# Mutating an antibody Fv against an ArsR family regulator

The target is an ArsR family transcriptional regulator from Micrococcaceae, possibly a single domain of it: MTAIFSMTPLRAEILRHLSISGGGVTSGDIGRALSVNYRTVGRHLALLEELGIVEANATEQRQGVHVRYRLNTENMKSAERALAKYLHGK

The starting Fv is: VH: QITLKESGPTLVKPTQTLTLTCTFSGFSKSVSEMGASWIRQPPGKALEWLASILVGGGKIYNPSLKSRLTVTKDTSKNQVVLTMTNMDPVDTATYYCARTIQNGLDYWGQGTLVTVSS VL: DIQMTQSPSSLSTSVGDRVTITCRASQDIDDVLAWYQQKPGKAPKLLIYDASKLQSGVASRFSGSGSGTDFTFTISSLQPEDVATYFCQQYLDALLTFGQGTKLEIK

The two are predicted to dock like this:
């Protein structure tokens, strides 16, 4: 249900940045934009990717590749709707 | 010249609310585009992180103090503001603000000693 | 919370000596660790970030190493101006935590 993302202030900032960016960005890009270490960002992106909220341009081999992330807008909207239903007892 | 400067009362009575202001000067960016953190240090003791405010305005608090802390940005004055309620003598410390970047806390203010006593 | 434990708590040594301070994290923090210098009555100053990278304007006698849970800070040849308390700090977790500090003195 709403367990698809455990929202924290930082995770919300990452999602907002992805929504505004409009294109694929790296964990380093996000870290610089938010003043947060890229490894910290990467941990949150990995969780969001596992939940299907975020997409990466590489799924298996990542060494030596600039991994770029984007928001999955359809899945994000579905998660928002599911949360709204839960909060209203539906 | 890049500086951060803490300002506010140096003496506070128990139960009162402390408000501290950190003023950013000489940076090429506004505080609206920067992260900041508040850290305190009781005399002769270790540094304790209190709160951070992220570039986008997200706020993170030390869990042991969360109910007493509020951090905000005042972009019109290029300031970050900390409010700490219900002050107690154990809260006597030097309070620092620092700019938060992806690599840690790269600029620190000089600190302000806040004494809490009757 | 991620606890940071420094050792030793204090150290007294001679000018020109090699100084080694260690920091241990309660869980794996990759290399997301900073070292700060705090001179008496002053604010901390960032020396080392990402465990081993020298901050701009910092003397090359300062260095750091380590990854995971065990980290080392080194002064290759102690100078009189290096008398200070040194702190490690992790910033992998959004809940920032500091080591308790190592007070460095000259004999």
């Amino acid at each position: 249900m709403t367990a698809i993302f455990s929202m924290t202030p930082l995770r919300a900032e990452i999602l907002r940045h992805l929504s505004i960016s409009g294109g694929g960005v790296t964990s380093g890009d996000i870290g610089r934009a938010l003043s947060v270490n890229y490894r910290t960002v990467g941990r949150h992106l990995a969780l969001l990717e596992e939940l299907g909220i975020v997409e990466a341009n590489a799924t298996e081999q990542r060494q030596g590749v600039h991994v770029r992330y984007r928001l999955n807008t359809e899945n994000m909207k579905s998660a928002e709707r599911a949360l709204a239903k839960y909060l209203h007892g539906k | 010249q890049i500086t951060l400067k803490e300002s506010g009362p140096t003496l506070v009575k128990p139960t009162q609310t402390l408000t501290l202001t950190c003023t950013f000067s000489g940076f090429s960016k506004s505080v609206s585009e920067m992260g900041a953190s508040w850290i305190r240090q009781p005399p002769g003791k270790a540094l304790e992180w209190l709160a951070s405010i992220l570039v986008g305005g997200g706020k993170i608090y030390n869990p042991s103090l969360k109910s007493r802390l509020t951090v905000t940005k005042d972009t019109s004055k290029n300031q970050v503001v900390l409010t700490m309620t219900n002050m107690d003598p154990v809260d006597t410390a030097t309070y620092y603000c620092a700019r938060t970047i992806q690599n840690g806390l790269d600029y620190w203010g000089q600190g302000t000693l806040v004494t809490v006593s009757s | 919370d991620i606890q940071m434990t420094q050792s030793p708590s204090s150290l007294s040594t001679s000018v020109g000596d090699r100084v080694t301070i260690t920091c241990r994290a309660s869980q794996d923090i990759d290399d997301v660790l900073a070292w700060y210098q705090q001179k008496p009555g002053k604010a901390p100053k960032l020396l080392i970030y990402d465990a081993s990278k020298l901050q701009s304007g910092v003397a090359s006698r300062f260095s750091g190493s380590g990854s995971g849970t065990d980290f080392t800070f080194t002064i290759s040849s102690l100078q009189p101006e290096d008398v200070a308390t040194y702190f490690c700090q992790q910033y992998l977790d959004a809940l920032l935590t500091f080591g308790q500090g190592t007070k460095l003195e000259i004999k």

The site combines helical residues (P9, L10, E13, G31 to L34, R39, T40 and R43) with a loop formed by S35, V36 and N37. The heavy chain mostly faces P9 to E13 and R32 to N37, while the light chain faces N37 to R43. Antibody residues carry the prefix H: or L:, and target residues have none. Numbering is sequential along each chain.

All structures and binding outcomes here are computed predictions, with no experimental measurement behind them. Each step modifies the best design so far, called the working design, and is compared with it.

## 1. H:G58R/H:T100L

The backbone of H:G58 in CDR-H2 hydrogen bonds to E13, and H:T100 in CDR-H3 grazes S35. Predicted binding is sharply reduced, so the pair is dropped. No reliable pose emerges. Arginine may distort the glycine-rich turn beside E13, but either mutation could be responsible.

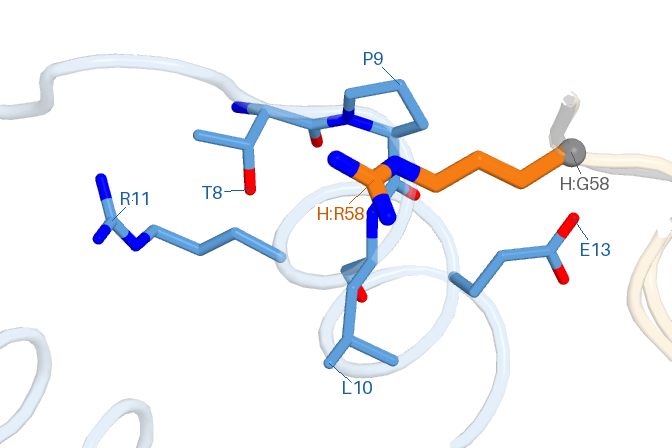
H:G58R overlaid on the earlier pose near P9, L10 and E13, with the old side chain gray, the new one orange and target residues blue. In every panel, a dashed line is a polar contact in that particular model; the text goes by what most predictions agree on, which may be fewer bonds.

## 2. H:K29L

H:K29 in CDR-H1 has no consistent contact with the target. The calculation strongly disfavors leucine, and lysine stays. The variant cannot be placed with confidence, and the contacts do not explain why. An indirect effect on loop shape is possible.

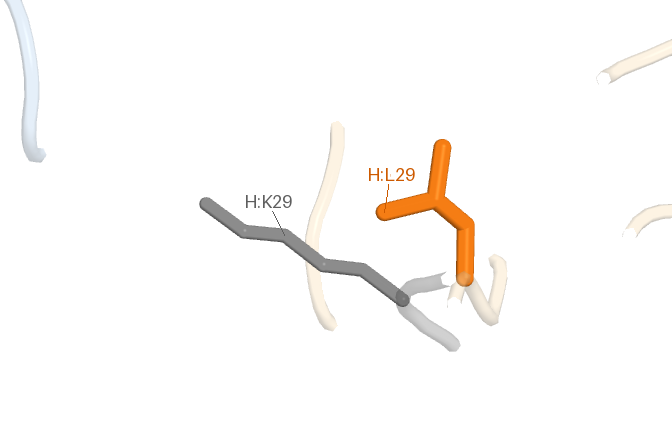
H:K29L overlaid on the earlier pose, with no target residue near enough to draw.

## 3. H:L54A

H:L54 in CDR-H2 rests against L10 and E13. The alanine variant is a far poorer predicted binder and is discarded. Its pose is uncertain, but a methyl group is probably too short to cover the nonpolar surface that leucine reaches.

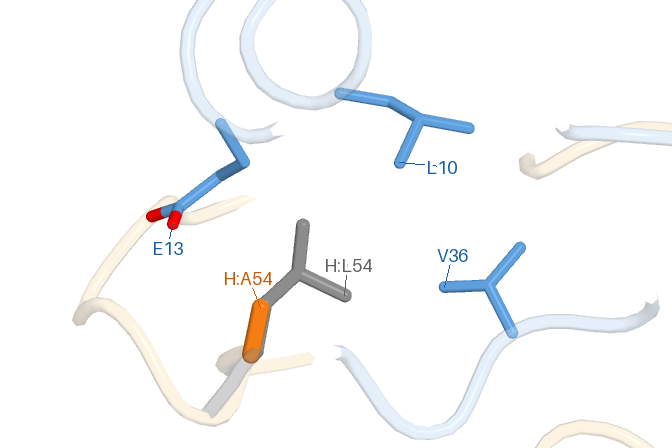
H:L54A overlaid on the earlier pose beside L10, E13 and V36.

## 4. H:I60G

H:I60, further along CDR-H2, lies against P9. Predicted affinity decreases steeply, so isoleucine is retained. No dependable pose is found. Removing the side chain likely costs a hydrophobic contact with the proline ring and may also loosen the backbone.

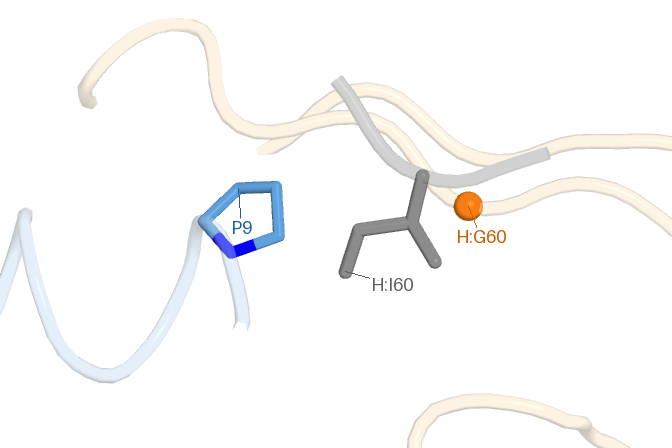
H:I60G next to P9.

## 5. L:V32I

L:V32 in CDR-L1 nestles against N37 and R39. This mutation is predicted to be harmful and is not kept. The binding geometry becomes uncertain. Isoleucine adds only one carbon, which suggests there is little spare room here.

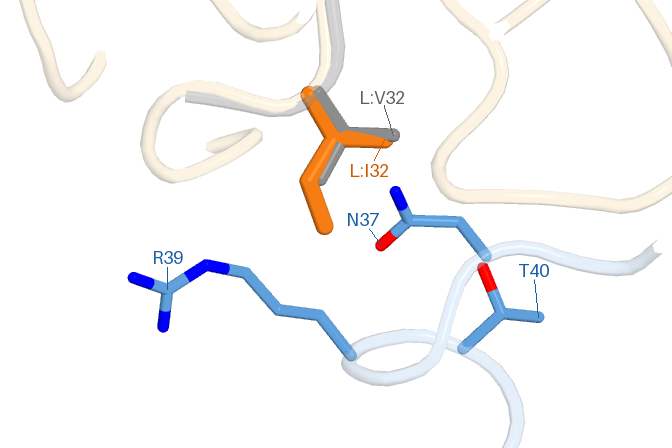
L:V32I overlaid on the earlier pose beside N37, R39 and T40.

## 6. L:D31G

L:D31 in CDR-L1 forms a salt bridge with R39. Predicted binding is improved, and the mutation enters the working design.

Glycine only brushes R39. Elsewhere, H:L54 gains contact with P9, while H:Q102 loses its hydrogen bond to the R32 backbone. An exposed salt bridge often contributes little because both charges are already well solvated, and glycine may let the Fv settle into a better overall fit.

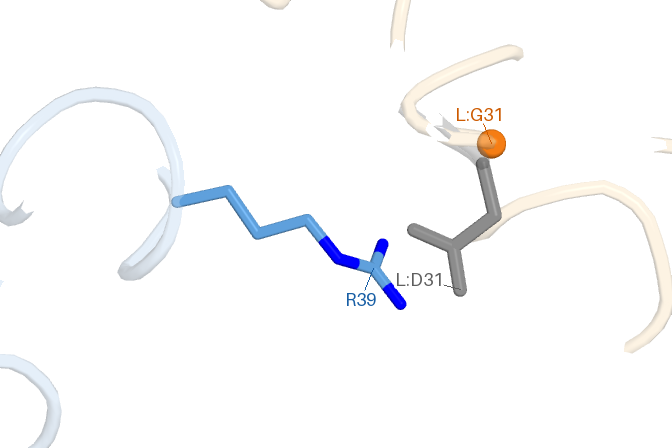
L:D31G next to R39.

## 7. H:I101T

H:I101 in CDR-H3 makes only glancing contact with S35. Predicted affinity increases, so threonine is carried forward. It touches S35 just as lightly, leaving the gain unexplained by contacts. A smaller, more polar side chain may simply suit this loop.

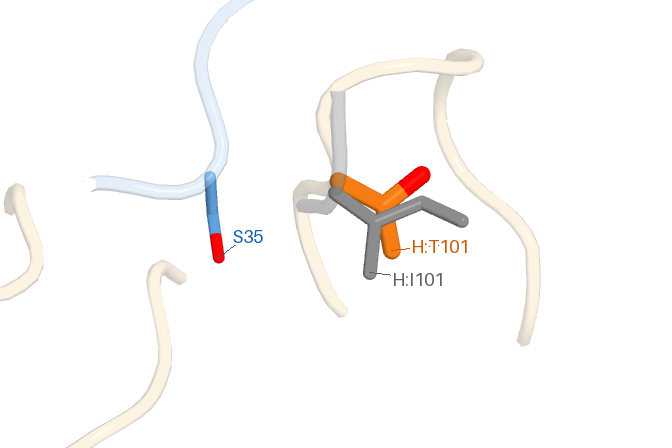
H:I101T next to S35.

## 8. H:I60M

In the current working design, H:I60 only just reaches P9. Methionine is disfavored by the calculation and set aside. It contacts P9 more fully, but H:L54 loses its own contact there. Together with step 4, this suggests that isoleucine supplies useful bulk without displacing its neighbor.

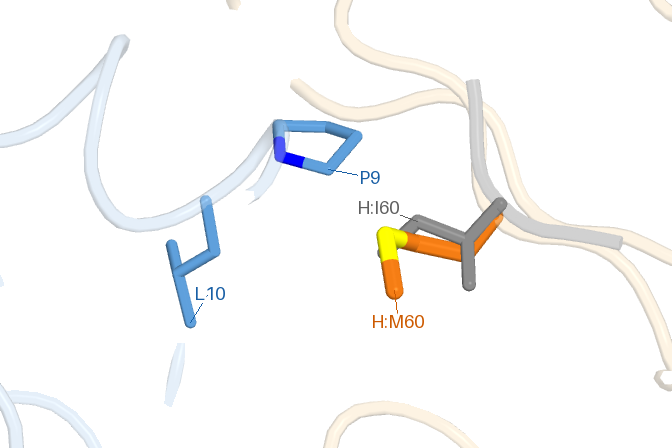
H:I60M beside P9 and L10.

## 9. H:G35R/L:A94T

H:G35 in CDR-H1 skims S35, and L:A94 in CDR-L3 has no persistent target contact. The double mutant is a better predicted binder and becomes the working design.

H:R35 lies along S35 and hydrogen bonds to its backbone, while L:T94 meets L10. Arginine has the reach and donor groups to engage a backbone carbonyl, and threonine offers a methyl group suited to leucine. Both plausibly fill empty space, though their contributions cannot be separated.

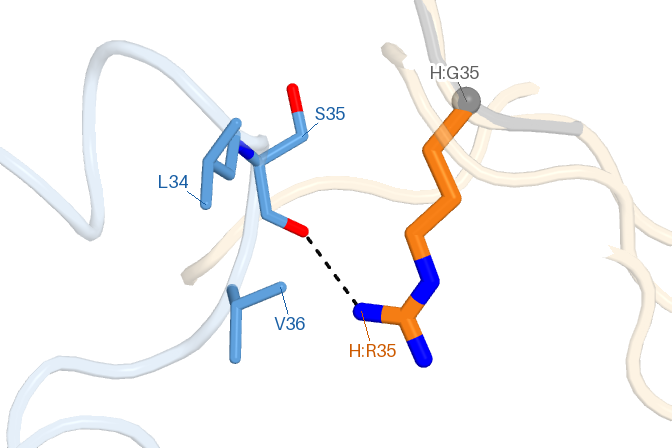
H:G35R beside L34, S35 and V36.

## 10. H:G56S/H:G57D

Both CDR-H2 glycines hydrogen bond to E13 through their backbones. Predicted binding is reduced, and the glycines remain.

H:S56 keeps its backbone bond and adds a side-chain bond and packing with E13, but H:D57 disengages. H:G58 loses its E13 bond as H:V55 gains one. In the light chain, L:L92 loses packing against R39 and T40, while L:D30 leans on R43 and L:D93 bonds to H44. Repulsion between aspartate and E13 could drive this rearrangement, although serine may contribute too.

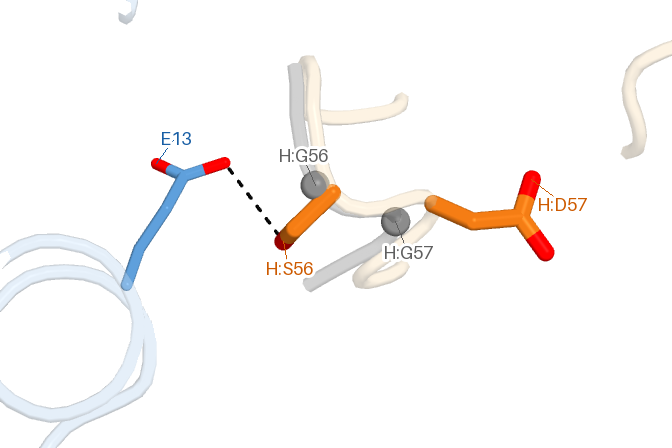
H:G56S/H:G57D next to E13.

## 11. H:T101Q/L:L92D

H:T101 lightly touches S35. L:L92 in CDR-L3 sits against R39, T40 and R43, with a backbone hydrogen bond to T40. The pair is predicted to be harmful and is left behind.

H:Q101 hydrogen bonds to S35, and L:D92 makes a salt bridge with R43 plus backbone bonds to T40 and R43. However, leucine's packing disappears, as does the L:D30 backbone bond to R39. The new polar contacts may not repay those losses, but neither mutation is tested alone.

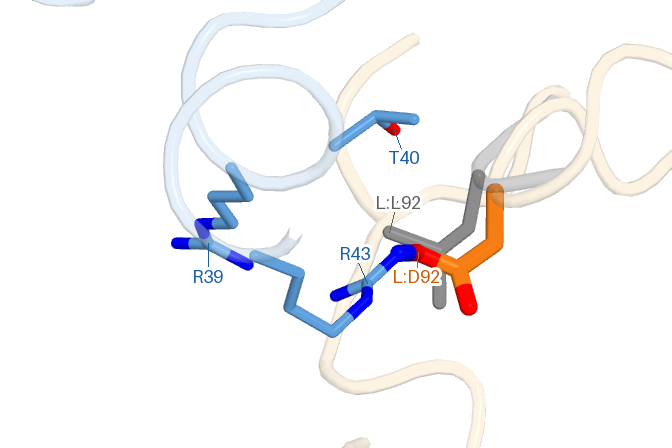
L:L92D beside R39, T40 and R43.

## 12. H:G57A/L:D28L

H:G57 offers its backbone to E13, and L:D28 in CDR-L1 is at the edge of contact with R43. Predicted binding is essentially unchanged, so the working design stands. H:A57 preserves the E13 bond, and L:L28 remains peripheral. The CDR-H2 turn apparently accepts a small neutral side chain at this position.

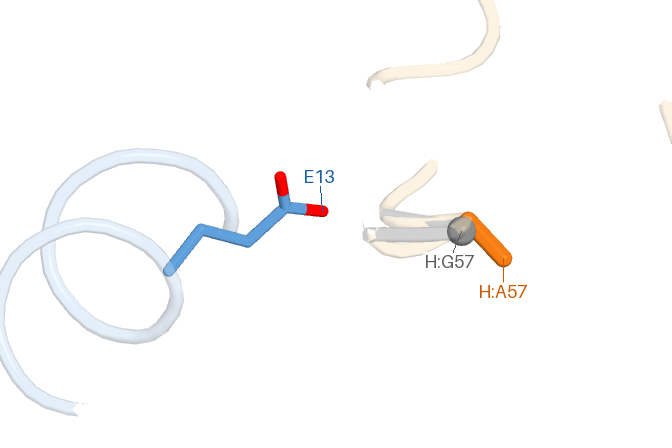
H:G57A next to E13.

## 13. H:R35D

H:R35 contacts S35 and hydrogen bonds to its backbone. With aspartate, predicted affinity decreases greatly, and arginine is kept. There is no trustworthy pose to inspect. Aspartate is shorter and its side chain cannot donate that bond, so the result fits a useful role for arginine, though the negative charge could be damaging in itself.

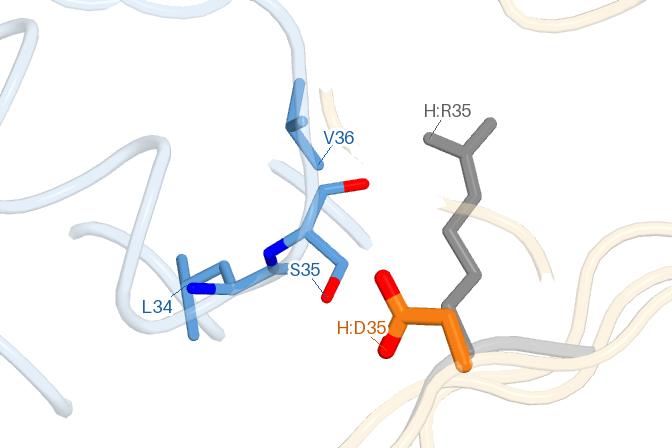
H:R35D overlaid on the earlier pose beside L34, S35 and V36.

## 14. L:D28A

L:D28 has only marginal contact with R43. The mutation is predicted to be harmless, but brings no clear gain and is not adopted. Alanine is similarly marginal. As in step 12, this side chain seems to matter little.

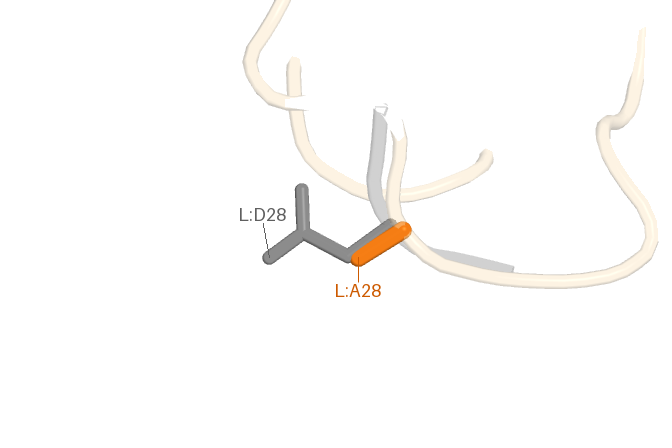
L:D28A, with no target residue near enough to draw.

## 15. H:L54I/H:Q102L

H:L54 covers P9, L10 and E13. H:Q102 in CDR-H3 touches V36 and bonds to N37 through its backbone. The calculation strongly disfavors this pair, and it is dropped.

H:I54 misses L10, and H:G56 and H:G57 lose their bonds to E13. H:L102 retains glutamine's contacts and adds a backbone bond to S35, while H:R35 shifts its packing from S35 to V36. Isoleucine's branching near the backbone may upset CDR-H2. That would agree with the sensitivity seen in step 3, but H:Q102L cannot be ruled out.

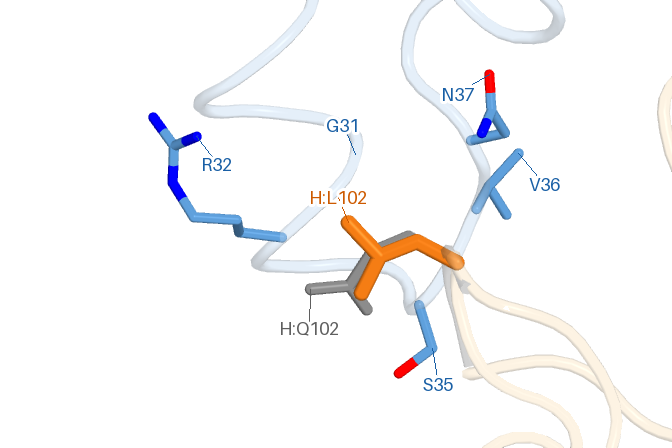
H:Q102L near R32, S35, V36 and N37.

## 16. H:V55F

H:V55 in CDR-H2 makes a hydrophobic contact with L34. The variant is a poorer predicted binder, so valine stays.

The ring reaches both A33 and L34. H:R35 gains contact with V36, H:Q102 bonds to the S35 backbone and L:D93 bonds to H44, but L:L92 loses packing against R39 and T40. The extra bulk may tilt the Fv at the expense of that light-chain patch.

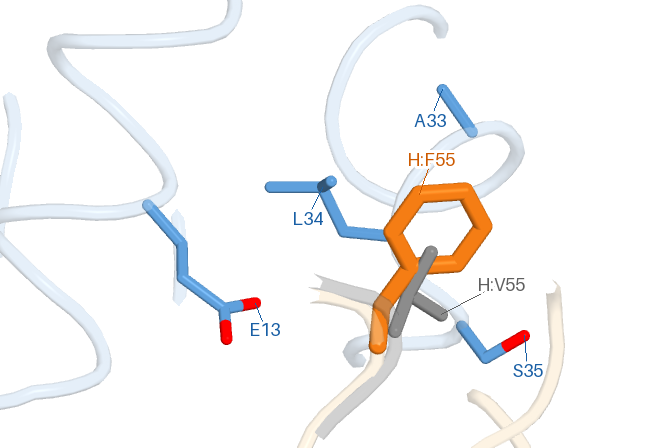
H:V55F near E13, A33, L34 and S35.

## 17. L:L92Y

L:L92 spans R39, T40 and R43, with its backbone bonded to T40. Predicted binding is about the same, and leucine remains in place.

Tyrosine keeps these contacts and adds backbone and side-chain hydrogen bonds to R43. H:Q102 gains contact with R32, while L:D30 loses its salt bridge to R43. The gains and losses may cancel, with either large side chain providing the packing.

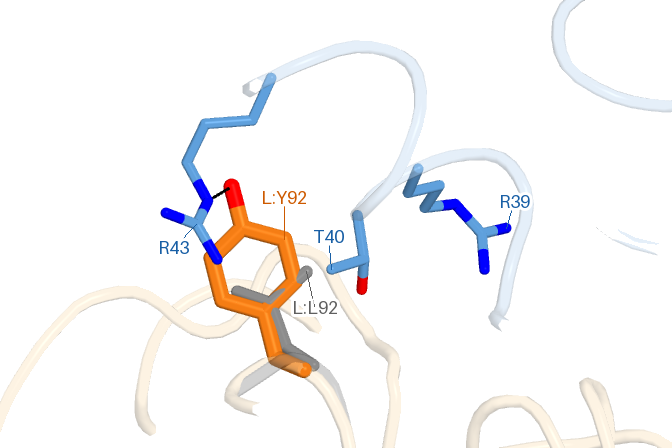
L:L92Y beside R39, T40 and R43.

## The resulting design

The best design carries H:G35R/H:I101T/L:D31G/L:A94T. Its predicted binding is greatly improved over the start, and its interface is modelled with confidence.

Its sequence is: VH: QITLKESGPTLVKPTQTLTLTCTFSGFSKSVSEMRASWIRQPPGKALEWLASILVGGGKIYNPSLKSRLTVTKDTSKNQVVLTMTNMDPVDTATYYCARTTQNGLDYWGQGTLVTVSS VL: DIQMTQSPSSLSTSVGDRVTITCRASQDIDGVLAWYQQKPGKAPKLLIYDASKLQSGVASRFSGSGSGTDFTFTISSLQPEDVATYFCQQYLDTLLTFGQGTKLEIK

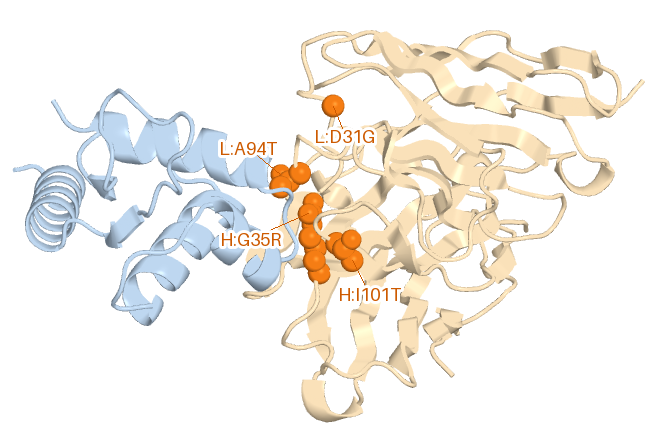
The final complex, with the target pale blue, the binder pale orange and side chains that differ from the start as orange spheres.

## What this target wants

On the heavy chain, the predictions favor closely fitted aliphatic residues: H:L54 against P9, L10 and E13, H:V55 against L34, and H:I60 against P9. The glycines H:G56 to H:G58 hold E13 through their backbones, with alanine apparently tolerated at H:57. The target loop is met by a long hydrogen bond donor, H:R35, at S35 and by H:Q102 at V36 and N37. Threonine is preferred to isoleucine at H:101.

On the light chain, the favored arrangement surrounds N37 with L:V32, L:D50 and L:Y91, and puts leucine or tyrosine at L:92 across R39, T40 and R43. L:D30 engages those arginines, glycine is preferred to aspartate at L:31, and L:T94 reaches L10. L:28 is permissive.

The predictions argue against trimming H:L54 or H:I60, swapping H:I60 for methionine, enlarging H:V55 or L:V32, placing aspartate at H:35, or replacing the noncontacting H:K29 with leucine. Aspartate at H:57 or L:92 and arginine at H:58 also look unfavorable, though that evidence comes only from paired mutations. Overall, added contacts tend not to raise predicted affinity when they disturb the existing packing or the backbone bonds to E13.